The target was a BlaI/MecI/CopY family transcriptional regulator from Peptostreptococcus, and the binder was a nanobody of 119 residues.

Target sequence: MRGLLTKLSDREEDVMSILWNTDKSLTATEIFHCNEEISKNTIQVVLRNLLKKEYIKVSDVVYSGTTLSRSYTYLITAEEYAADQLQALKNSTFSFSHTAFYEYMKKYGNQDILDGIKKNA

Starting nanobody: QLQLVESGGGLVQPGGSLRLSCEASGSTSSINTVAWYRQAPGKQRELVAWILNNGRKYYADSVKGRFTISRDNAKNTVYLQMNSLRPEDTAIYYCAAYTRDGLVRSEHWGKGTPVTVSS

Predicted starting complex, target first:
Amino acid sequence: MRGLLTKLSDREEDVMSILWNTDKSLTATEIFHCNEEISKNTIQVVLRNLLKKEYIKVSDVVYSGTTLSRSYTYLITAEEYAADQLQALKNSTFSFSHTAFYEYMKKYGNQDILDGIKKNA
Amino acid sequence: QLQLVESGGGLVQPGGSLRLSCEASGSTSSINTVAWYRQAPGKQRELVAWILNNGRKYYADSVKGRFTISRDNAKNTVYLQMNSLRPEDTAIYYCAAYTRDGLVRSEHWGKGTPVTVSS
Repeated sequence: MRGLLTKLSDREEDVMSILWNTDKSLTATEIFHCNEEISKNTIQVVLRNLLKKEYIKVSDVVYSGTTLSRSYTYLITAEEYAADQLQALKNSTFSFSHTAFYEYMKKYGNQDILDGIKKNA
Repeated sequence: QLQLVESGGGLVQPGGSLRLSCEASGSTSSINTVAWYRQAPGKQRELVAWILNNGRKYYADSVKGRFTISRDNAKNTVYLQMNSLRPEDTAIYYCAAYTRDGLVRSEHWGKGTPVTVSS
């Protein structure tokens, strides 16, 4: 079974990554200029879907030239998204092994994350 | 406590150039985006350009091709090179930094540096 968050499409993840890496609220035009491989029309559709999925909110209405535009910011952090993805898999995997997970994380250079989790426990 | 200080503004003739500086001090490692805004008398503040930690840049259509944003990490300074200046570029220019510490997001603003473009 899936976690608590609604699943994202690849394009929805691409837009979330832009928001997660800027920490600035962004208009659709600004998002487009961060990744021009996604058309502006597609970005508008993605933003509408992300609003519906409650991953983002409208942060402000700002001028872009003489036109008013919505700016958007994330509601769900990258860390919350990652934790929810893990939780969803763990909940659907009866024999999930924290040892196997830990060893994989350690093997691929994630000791800083593992140490951070332990320090905060 | 992050502090931003703008400098480099002044009076310049049309067609001239200026380079603005935004020097950051304090907790600079948490900055993900630095942006330049401007506000002309009687107008709303508008975004001019930004630069991300990974070096990716954005420019408003009104300044593309004339303005260049850049970063010197050794000096904790972001620059806005403004070329081919026009009277409509006259404004107070503000530097803003967008930061994150854990779950806390913050924006920080300098006090601005005035730019006047006139004959």

The site centered on a target loop, Asp23 to Leu26, with Thr22 in the helix before it and Glu30, His33 and Cys34 in the helix after it. Target strand residues Tyr63, Thr73 and Tyr74 extended the surface, along with Thr77 in a loop and Glu79 in another helix. Numbering ran sequentially along each chain, without an antibody scheme.

All structures and binding effects described here were predicted by computer, and none was measured at the bench. Each mutant was made from the reference, meaning the best design so far, and compared with it. The starting nanobody was the first reference.

## Mutant 1: Thr33Gln + Tyr58Asn

Thr33, in the binder's CDR1, hydrogen-bonded to the backbone of target Thr22 and lay against Lys24, while Tyr58 in CDR2 rested on target Glu30 and His33. Swapping both brought a large predicted loss. The mutant could not be placed reliably on the target. Glutamine may have been too long for the backbone bond, or asparagine too small to replace the ring, but the pair did not separate these possibilities.

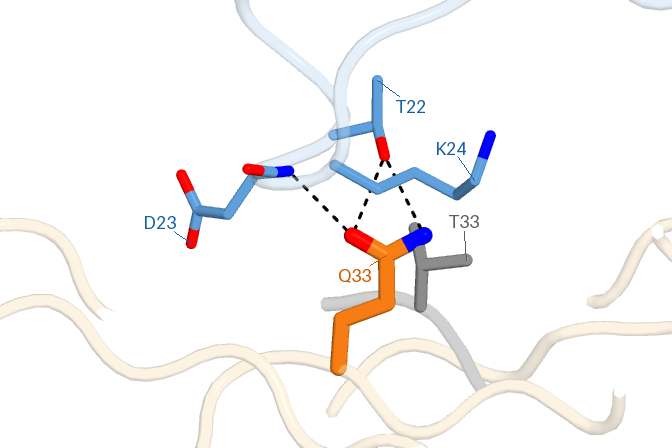
Thr33Gln beside target Thr22, Asp23 and Lys24, with the old side chain gray, the new one orange and target residues blue. Only one of the repeated predictions is pictured each time, with dashes for its possible hydrogen bonds; a bond that most other predictions lack is treated as absent in the text.

## Mutant 2: Asn32Val

Asn32 in CDR1 touched target Asp23 and hydrogen-bonded to it. With valine there, predicted binding was improved, and this mutant became the reference. Val32 lay against target Thr22 and Asp23. Elsewhere, binder Arg105 gained a salt bridge to target Asp23, binder Leu52 reached target Asn21, and binder Arg56 left target Cys34. Giving up the hydrogen bond may have freed the aspartate for a charged partner.

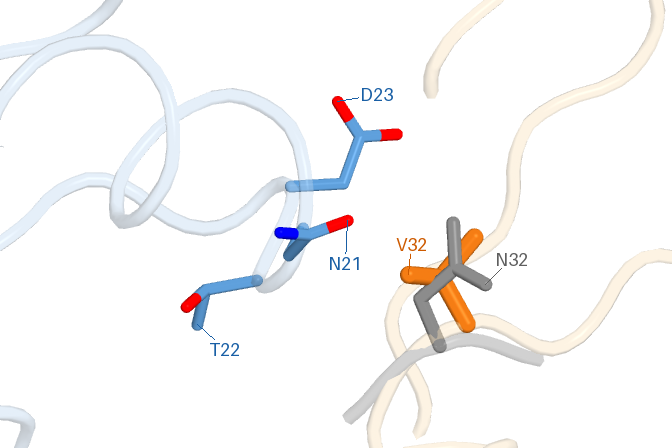
Asn32Val with target Asn21, Thr22 and Asp23.

## Mutant 3: Arg56Met

Arg56 in CDR2 now had no consistent partner on the target. The swap to methionine was favored by the calculation and carried forward alongside Val32. Met56 settled against target Cys34, although binder Leu52 lost its contact with target Asn21. A flexible, nonpolar side chain probably suited the cysteine better than a charged one did.

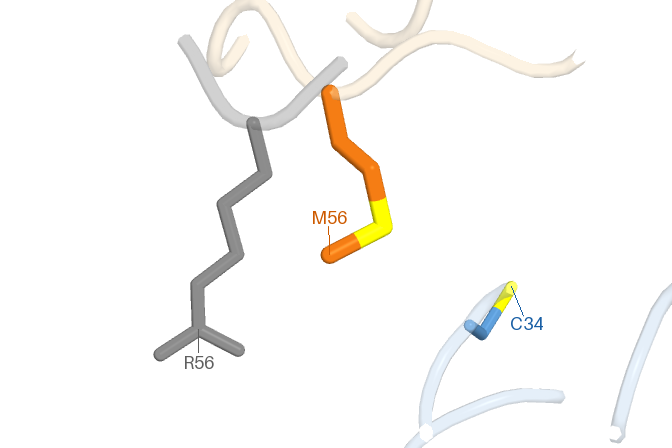
Arg56Met next to target Cys34.

## Mutant 4: Arg105Lys

Arg105 in CDR3 formed a salt bridge with target Asp23, hydrogen-bonded to Thr73, and lay against Tyr74 while bonding to its side chain and backbone. Lysine was expected to reduce affinity sharply. It kept the bond to target Thr73 and the packing against Tyr74 but lost the rest, while binder Arg100 gained contact with target Thr77. Charge alone seemed insufficient, perhaps because one amino group could not span as many partners as arginine's broad guanidinium group.

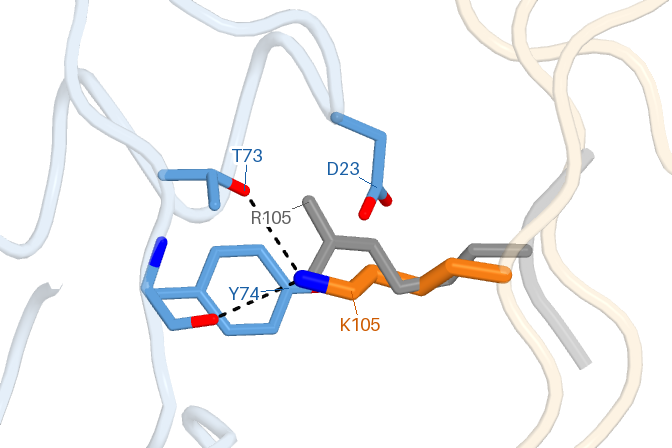
Arg105Lys among target Asp23, Thr73 and Tyr74.

## Mutant 5: Arg100Asn + Arg105Phe

Both CDR3 arginines were swapped: Arg100, which touched target Asp23 and formed a salt bridge with Glu79, and Arg105, which linked target Asp23, Thr73 and Tyr74. Predicted binding was greatly reduced, and no dependable arrangement of the complex emerged. Removing two positive charges opposite acidic residues was a plausible cause, with each swap's share unknown.

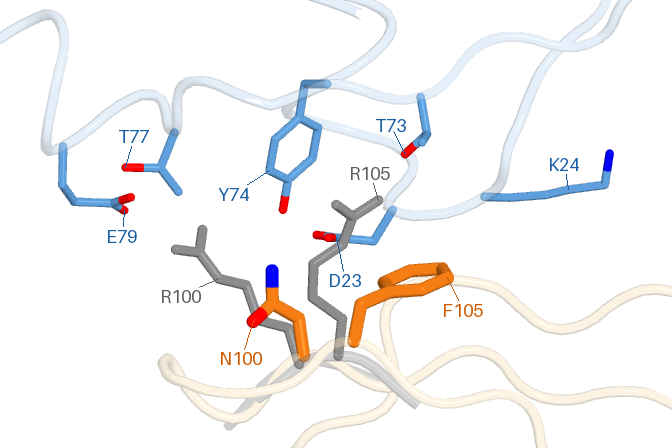
Arg100Asn + Arg105Phe overlaid on the reference pose, near target Asp23, Thr73, Tyr74 and Glu79.

## Mutant 6: Thr33Tyr

Tyrosine alone replaced binder Thr33, which bonded to the backbone of target Thr22 and touched Lys24. The calculation strongly disfavored this swap and left the nanobody's position uncertain. A short side chain that reached the target backbone probably occupied a space too tight for an aromatic ring.

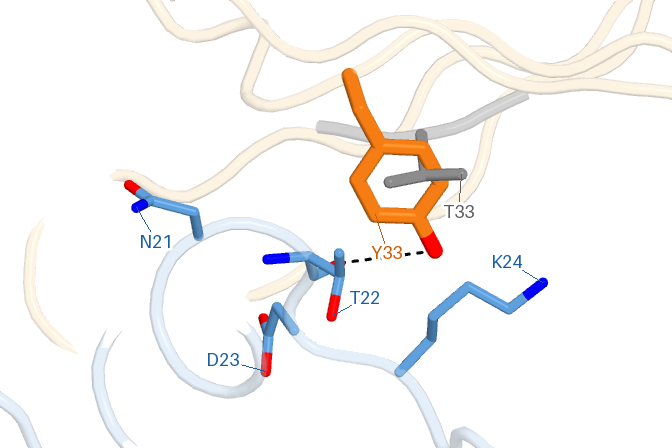
Thr33Tyr beside target Asn21, Thr22, Asp23 and Lys24.

## Mutant 7: Arg100Ile

Binder Arg100, resting on target Asp23 and paired with Glu79, became isoleucine. A large predicted loss followed, with no trustworthy contacts to inspect. This single swap suggested that the arginine mattered in its own right, likely because a branched hydrocarbon could not replace its salt bridge.

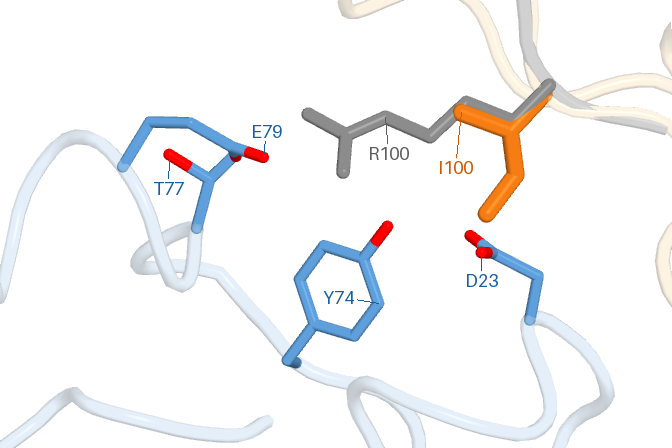
Arg100Ile laid onto the reference pose, with target Asp23, Tyr74, Thr77 and Glu79.

## Mutant 8: Arg105Met

Methionine took the place of binder Arg105, the partner of target Asp23, Thr73 and Tyr74. Predicted binding fell steeply, and the complex could not be modelled with confidence. Methionine offered length and flexibility but neither a charge nor side-chain hydrogen-bond donors, which pointed to arginine's polar tip as the useful part.

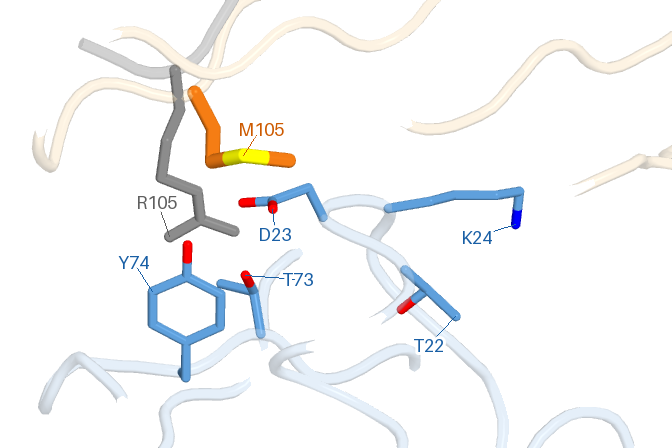
Arg105Met superimposed on the reference pose, near target Asp23, Thr73 and Tyr74.

## Mutant 9: Leu52Asn + Arg105Pro

Leu52 in CDR2 leaned on target Thr22, and binder Arg105 held its network with target Asp23, Thr73 and Tyr74. The double swap was heavily disfavored by the calculation. No reliable binding geometry was found. Proline removed the arginine's bonding groups and may have distorted CDR3, so the result said little about Asn52 itself.

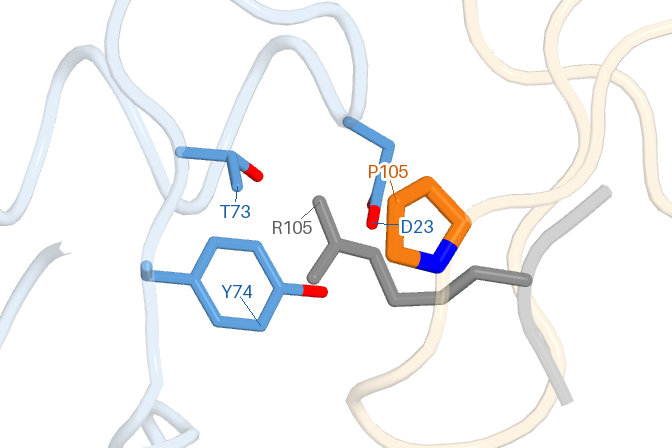
Arg105Pro placed on the reference pose, with target Asp23, Thr73 and Tyr74.

## Mutant 10: Thr33His + Arg100Asn

This mutant changed binder Thr33, which met the target's Thr22 backbone and Lys24, and binder Arg100, which met target Asp23 and Glu79. Together the swaps were expected to reduce affinity greatly. The new contacts could not be assigned. Crowding by a ring and loss of a salt bridge were both plausible, given the earlier single swaps at these positions.

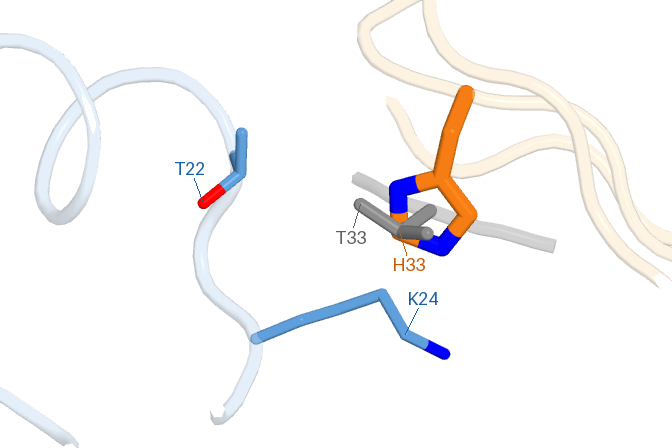
Thr33His with target Thr22 and Lys24.

## Mutant 11: Leu52Asn + Tyr98Trp

Binder Leu52 touched target Thr22, and Tyr98 in CDR3 lay against target Lys24. This pair produced a predicted gain and joined Val32 and Met56 in the new reference. Asn52 hydrogen-bonded to the backbone of target Asn21, Trp98 covered target Asp23 as well as Lys24, and binder Trp50 gained contact with target Thr22.

The added bond, the broader ring or both could have helped, since neither swap was tested alone. Asn52 was at least tolerated here, which made proline the likelier cause of the predicted loss in mutant 9.

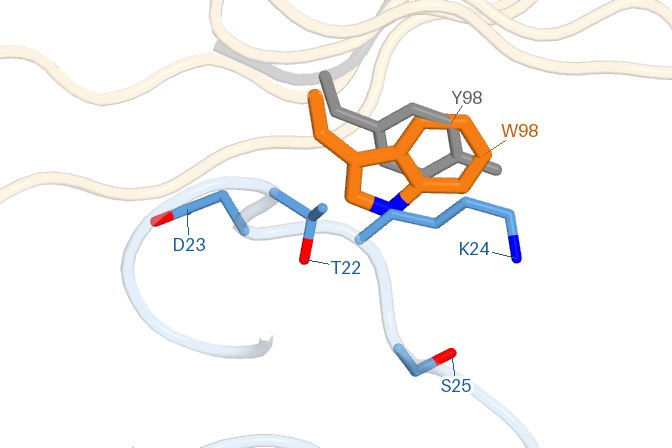
Tyr98Trp alongside target Thr22, Asp23, Lys24 and Ser25.

## Mutant 12: Arg100Leu

In the updated reference, binder Arg100 touched target Asp23 and Thr77 and kept its salt bridge to Glu79. Leucine left predicted binding much reduced, without a well-defined placement on the target. As with isoleucine, a nonpolar side chain apparently could not serve between two acidic residues.

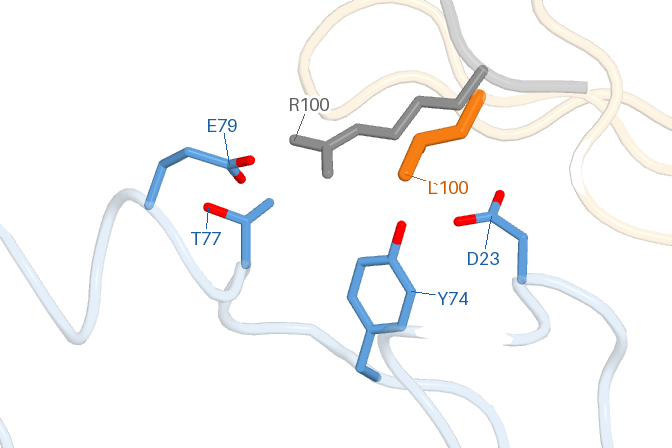
Arg100Leu overlaid on the reference pose, beside target Asp23, Tyr74, Thr77 and Glu79.

## Mutant 13: Trp98Arg

Binder Trp98, lying across target Asp23 and Lys24, was swapped for arginine. The predicted loss was large, and the interface was too uncertain to describe. Although arginine might have paired with the aspartate, it gave up a broad aromatic face and brought positive charge toward the lysine, either of which could have been costly.

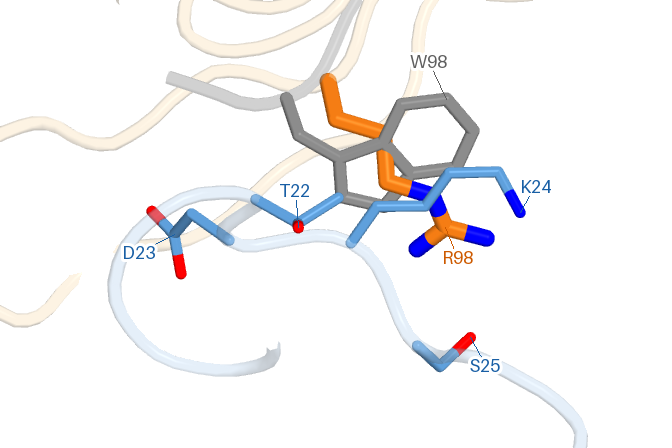
Trp98Arg with target Thr22, Asp23, Lys24 and Ser25.

## Mutant 14: Asn52Tyr + Arg100Tyr

Tyrosines replaced binder Asn52, bonded to the backbone of target Asn21, and binder Arg100, in contact with target Asp23, Thr77 and Glu79. The mutant was strongly disfavored by the calculation, which gave no credible bound arrangement. The missing salt bridge may have been enough, so the effect of bulk at binder position 52 remained open.

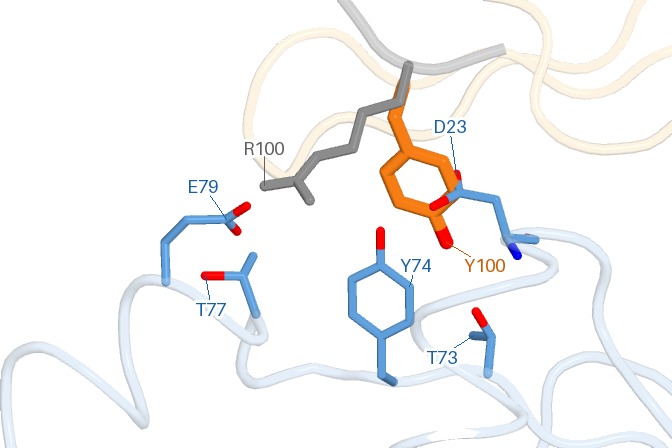
Arg100Tyr laid onto the reference pose, near target Asp23, Tyr74, Thr77 and Glu79.

## Mutant 15: Tyr58Asn + Arg100Glu

Binder Tyr58 rested on target Glu30 and His33, while binder Arg100 reached target Asp23, Thr77 and Glu79. Changing both cut predicted binding severely and left the pose unresolved. Glutamate reversed the charge and was probably repelled by the target's two nearby carboxylates. Any further cost of losing the tyrosine ring could not be isolated.

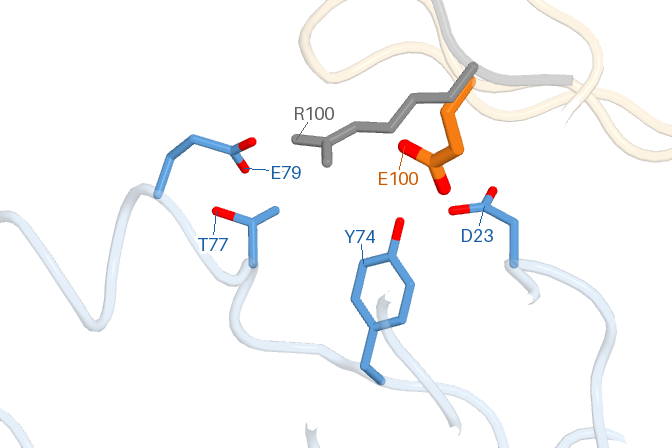
Arg100Glu superimposed on the reference pose, with target Asp23, Tyr74, Thr77 and Glu79.

## Mutant 16: Arg105Val

Binder Arg105, still engaging target Asp23, Thr73 and Tyr74, was shortened to valine. The swap was expected to reduce affinity. Val105 touched only target Asp23, and binder Thr33 added packing against target Thr22. Loss of the polar network was again the likely cause. The drop was milder than with lysine or methionine, though against a different reference, and the contacts did not explain why.

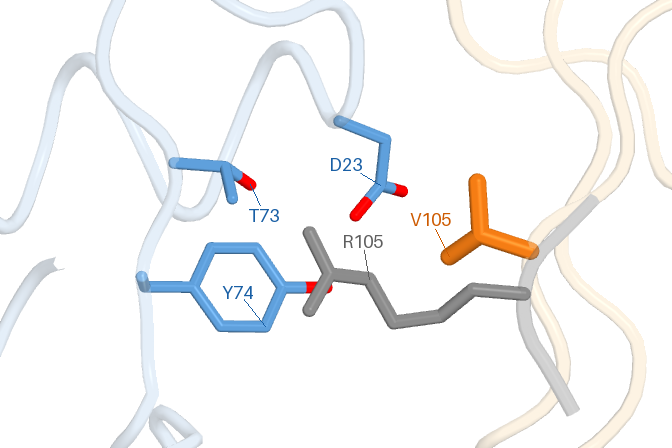
Arg105Val beside target Asp23, Thr73 and Tyr74.

## Mutant 17: Trp98Val + Arg100His

Two CDR3 residues changed: Trp98, which covered target Asp23 and Lys24, and Arg100, which met target Asp23, Thr77 and Glu79. The result was a large predicted loss, with no dependable model of the interface. Valine offered far less surface than tryptophan, and histidine was shorter than arginine and probably uncharged, so either could have contributed.

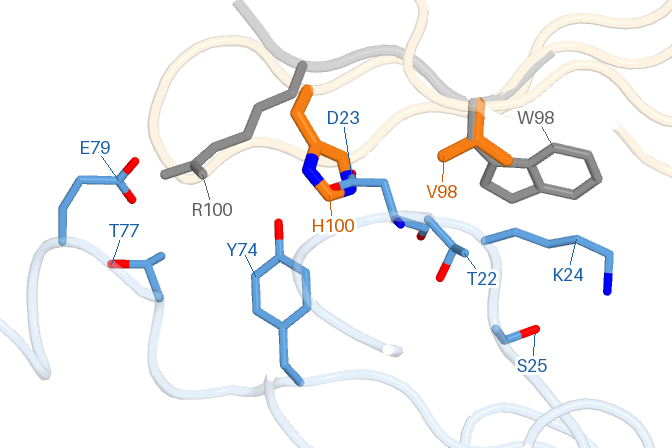
Trp98Val + Arg100His placed on the reference pose, near target Asp23, Lys24, Thr77 and Glu79.

## Mutant 18: Trp50Lys + Asn52Gln

Trp50 in CDR2 contacted target Thr22, Lys24, Leu26 and Cys34 and hydrogen-bonded to Glu30, while binder Asn52 bonded to the target's Asn21 backbone. After both swaps, predicted binding was far weaker and the nanobody's placement doubtful. Lysine probably could not fill the space left by the indole ring, although the longer glutamine may also have missed the backbone bond.

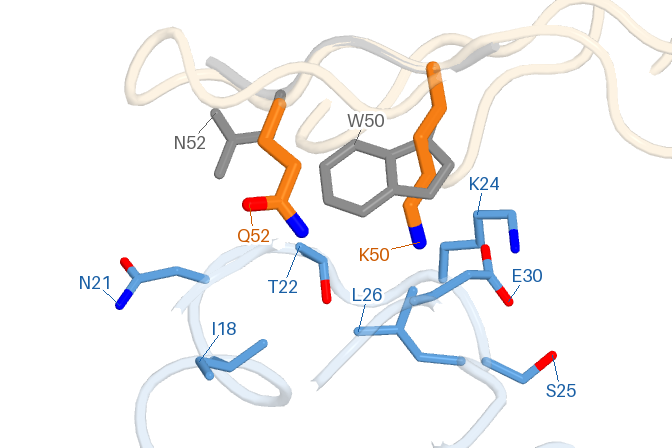
Trp50Lys + Asn52Gln among target Asn21, Thr22, Lys24, Leu26 and Glu30.

## Mutant 19: Tyr58Arg + Thr99Ser

Binder Tyr58 lay on target Glu30 and His33, whereas Thr99 in CDR3 only grazed target Asp23. The calculation disfavored the pair by a wide margin and yielded no reliable contacts. Losing the ring against the target helix seemed the simpler explanation, but serine could also have altered the shape of CDR3.

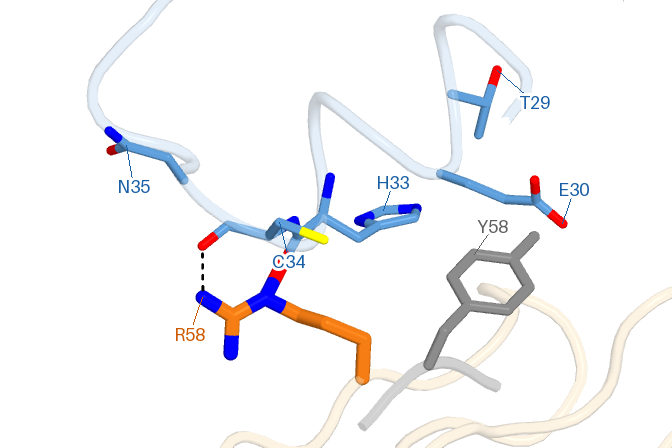
Tyr58Arg near target Thr29, Glu30, His33 and Cys34.

## The best design and the target's preferences

Mutant 11 was the best design overall. It carried Asn32Val + Leu52Asn + Arg56Met + Tyr98Trp, showed a large predicted gain over the start, and had a confidently modelled interface.

Final sequence: QLQLVESGGGLVQPGGSLRLSCEASGSTSSIVTVAWYRQAPGKQRELVAWINNNGMKYYADSVKGRFTISRDNAKNTVYLQMNSLRPEDTAIYYCAAWTRDGLVRSEHWGKGTPVTVSS

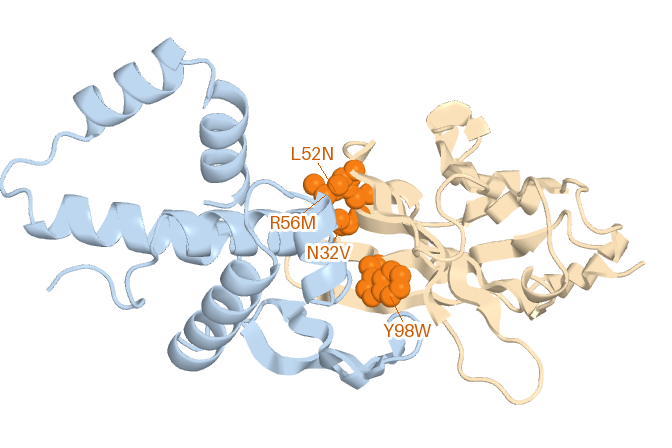
The whole final complex, with the target pale blue, the binder pale orange and side chains that differ from the start as orange spheres.

The predictions favored a binder with two CDR3 arginines facing the target's acidic residues: Arg100 paired with target Glu79, and Arg105 linking target Asp23 to Thr73 and Tyr74. They also favored a small hydrogen-bonding residue, binder Thr33, at the backbone of target Thr22, and an aromatic ring at binder position 98 over target Asp23 and Lys24. Binder Trp50 and Tyr58 supplied further aromatic packing, although they were changed only in double mutants. Framework residues Gln44 and Leu47 made contacts but were never varied.

Around this core, the calculation preferred nonpolar side chains at two binder positions, Val32 against target Thr22 and Asp23 and Met56 against target Cys34. Binder Asn52, bonded to the target's Asn21 backbone, was favored in combination with binder Trp98. The predictions argued against a bulky residue at binder position 33, against giving up the interface's aromatic rings, and most consistently against replacing either CDR3 arginine, even with lysine at position 105.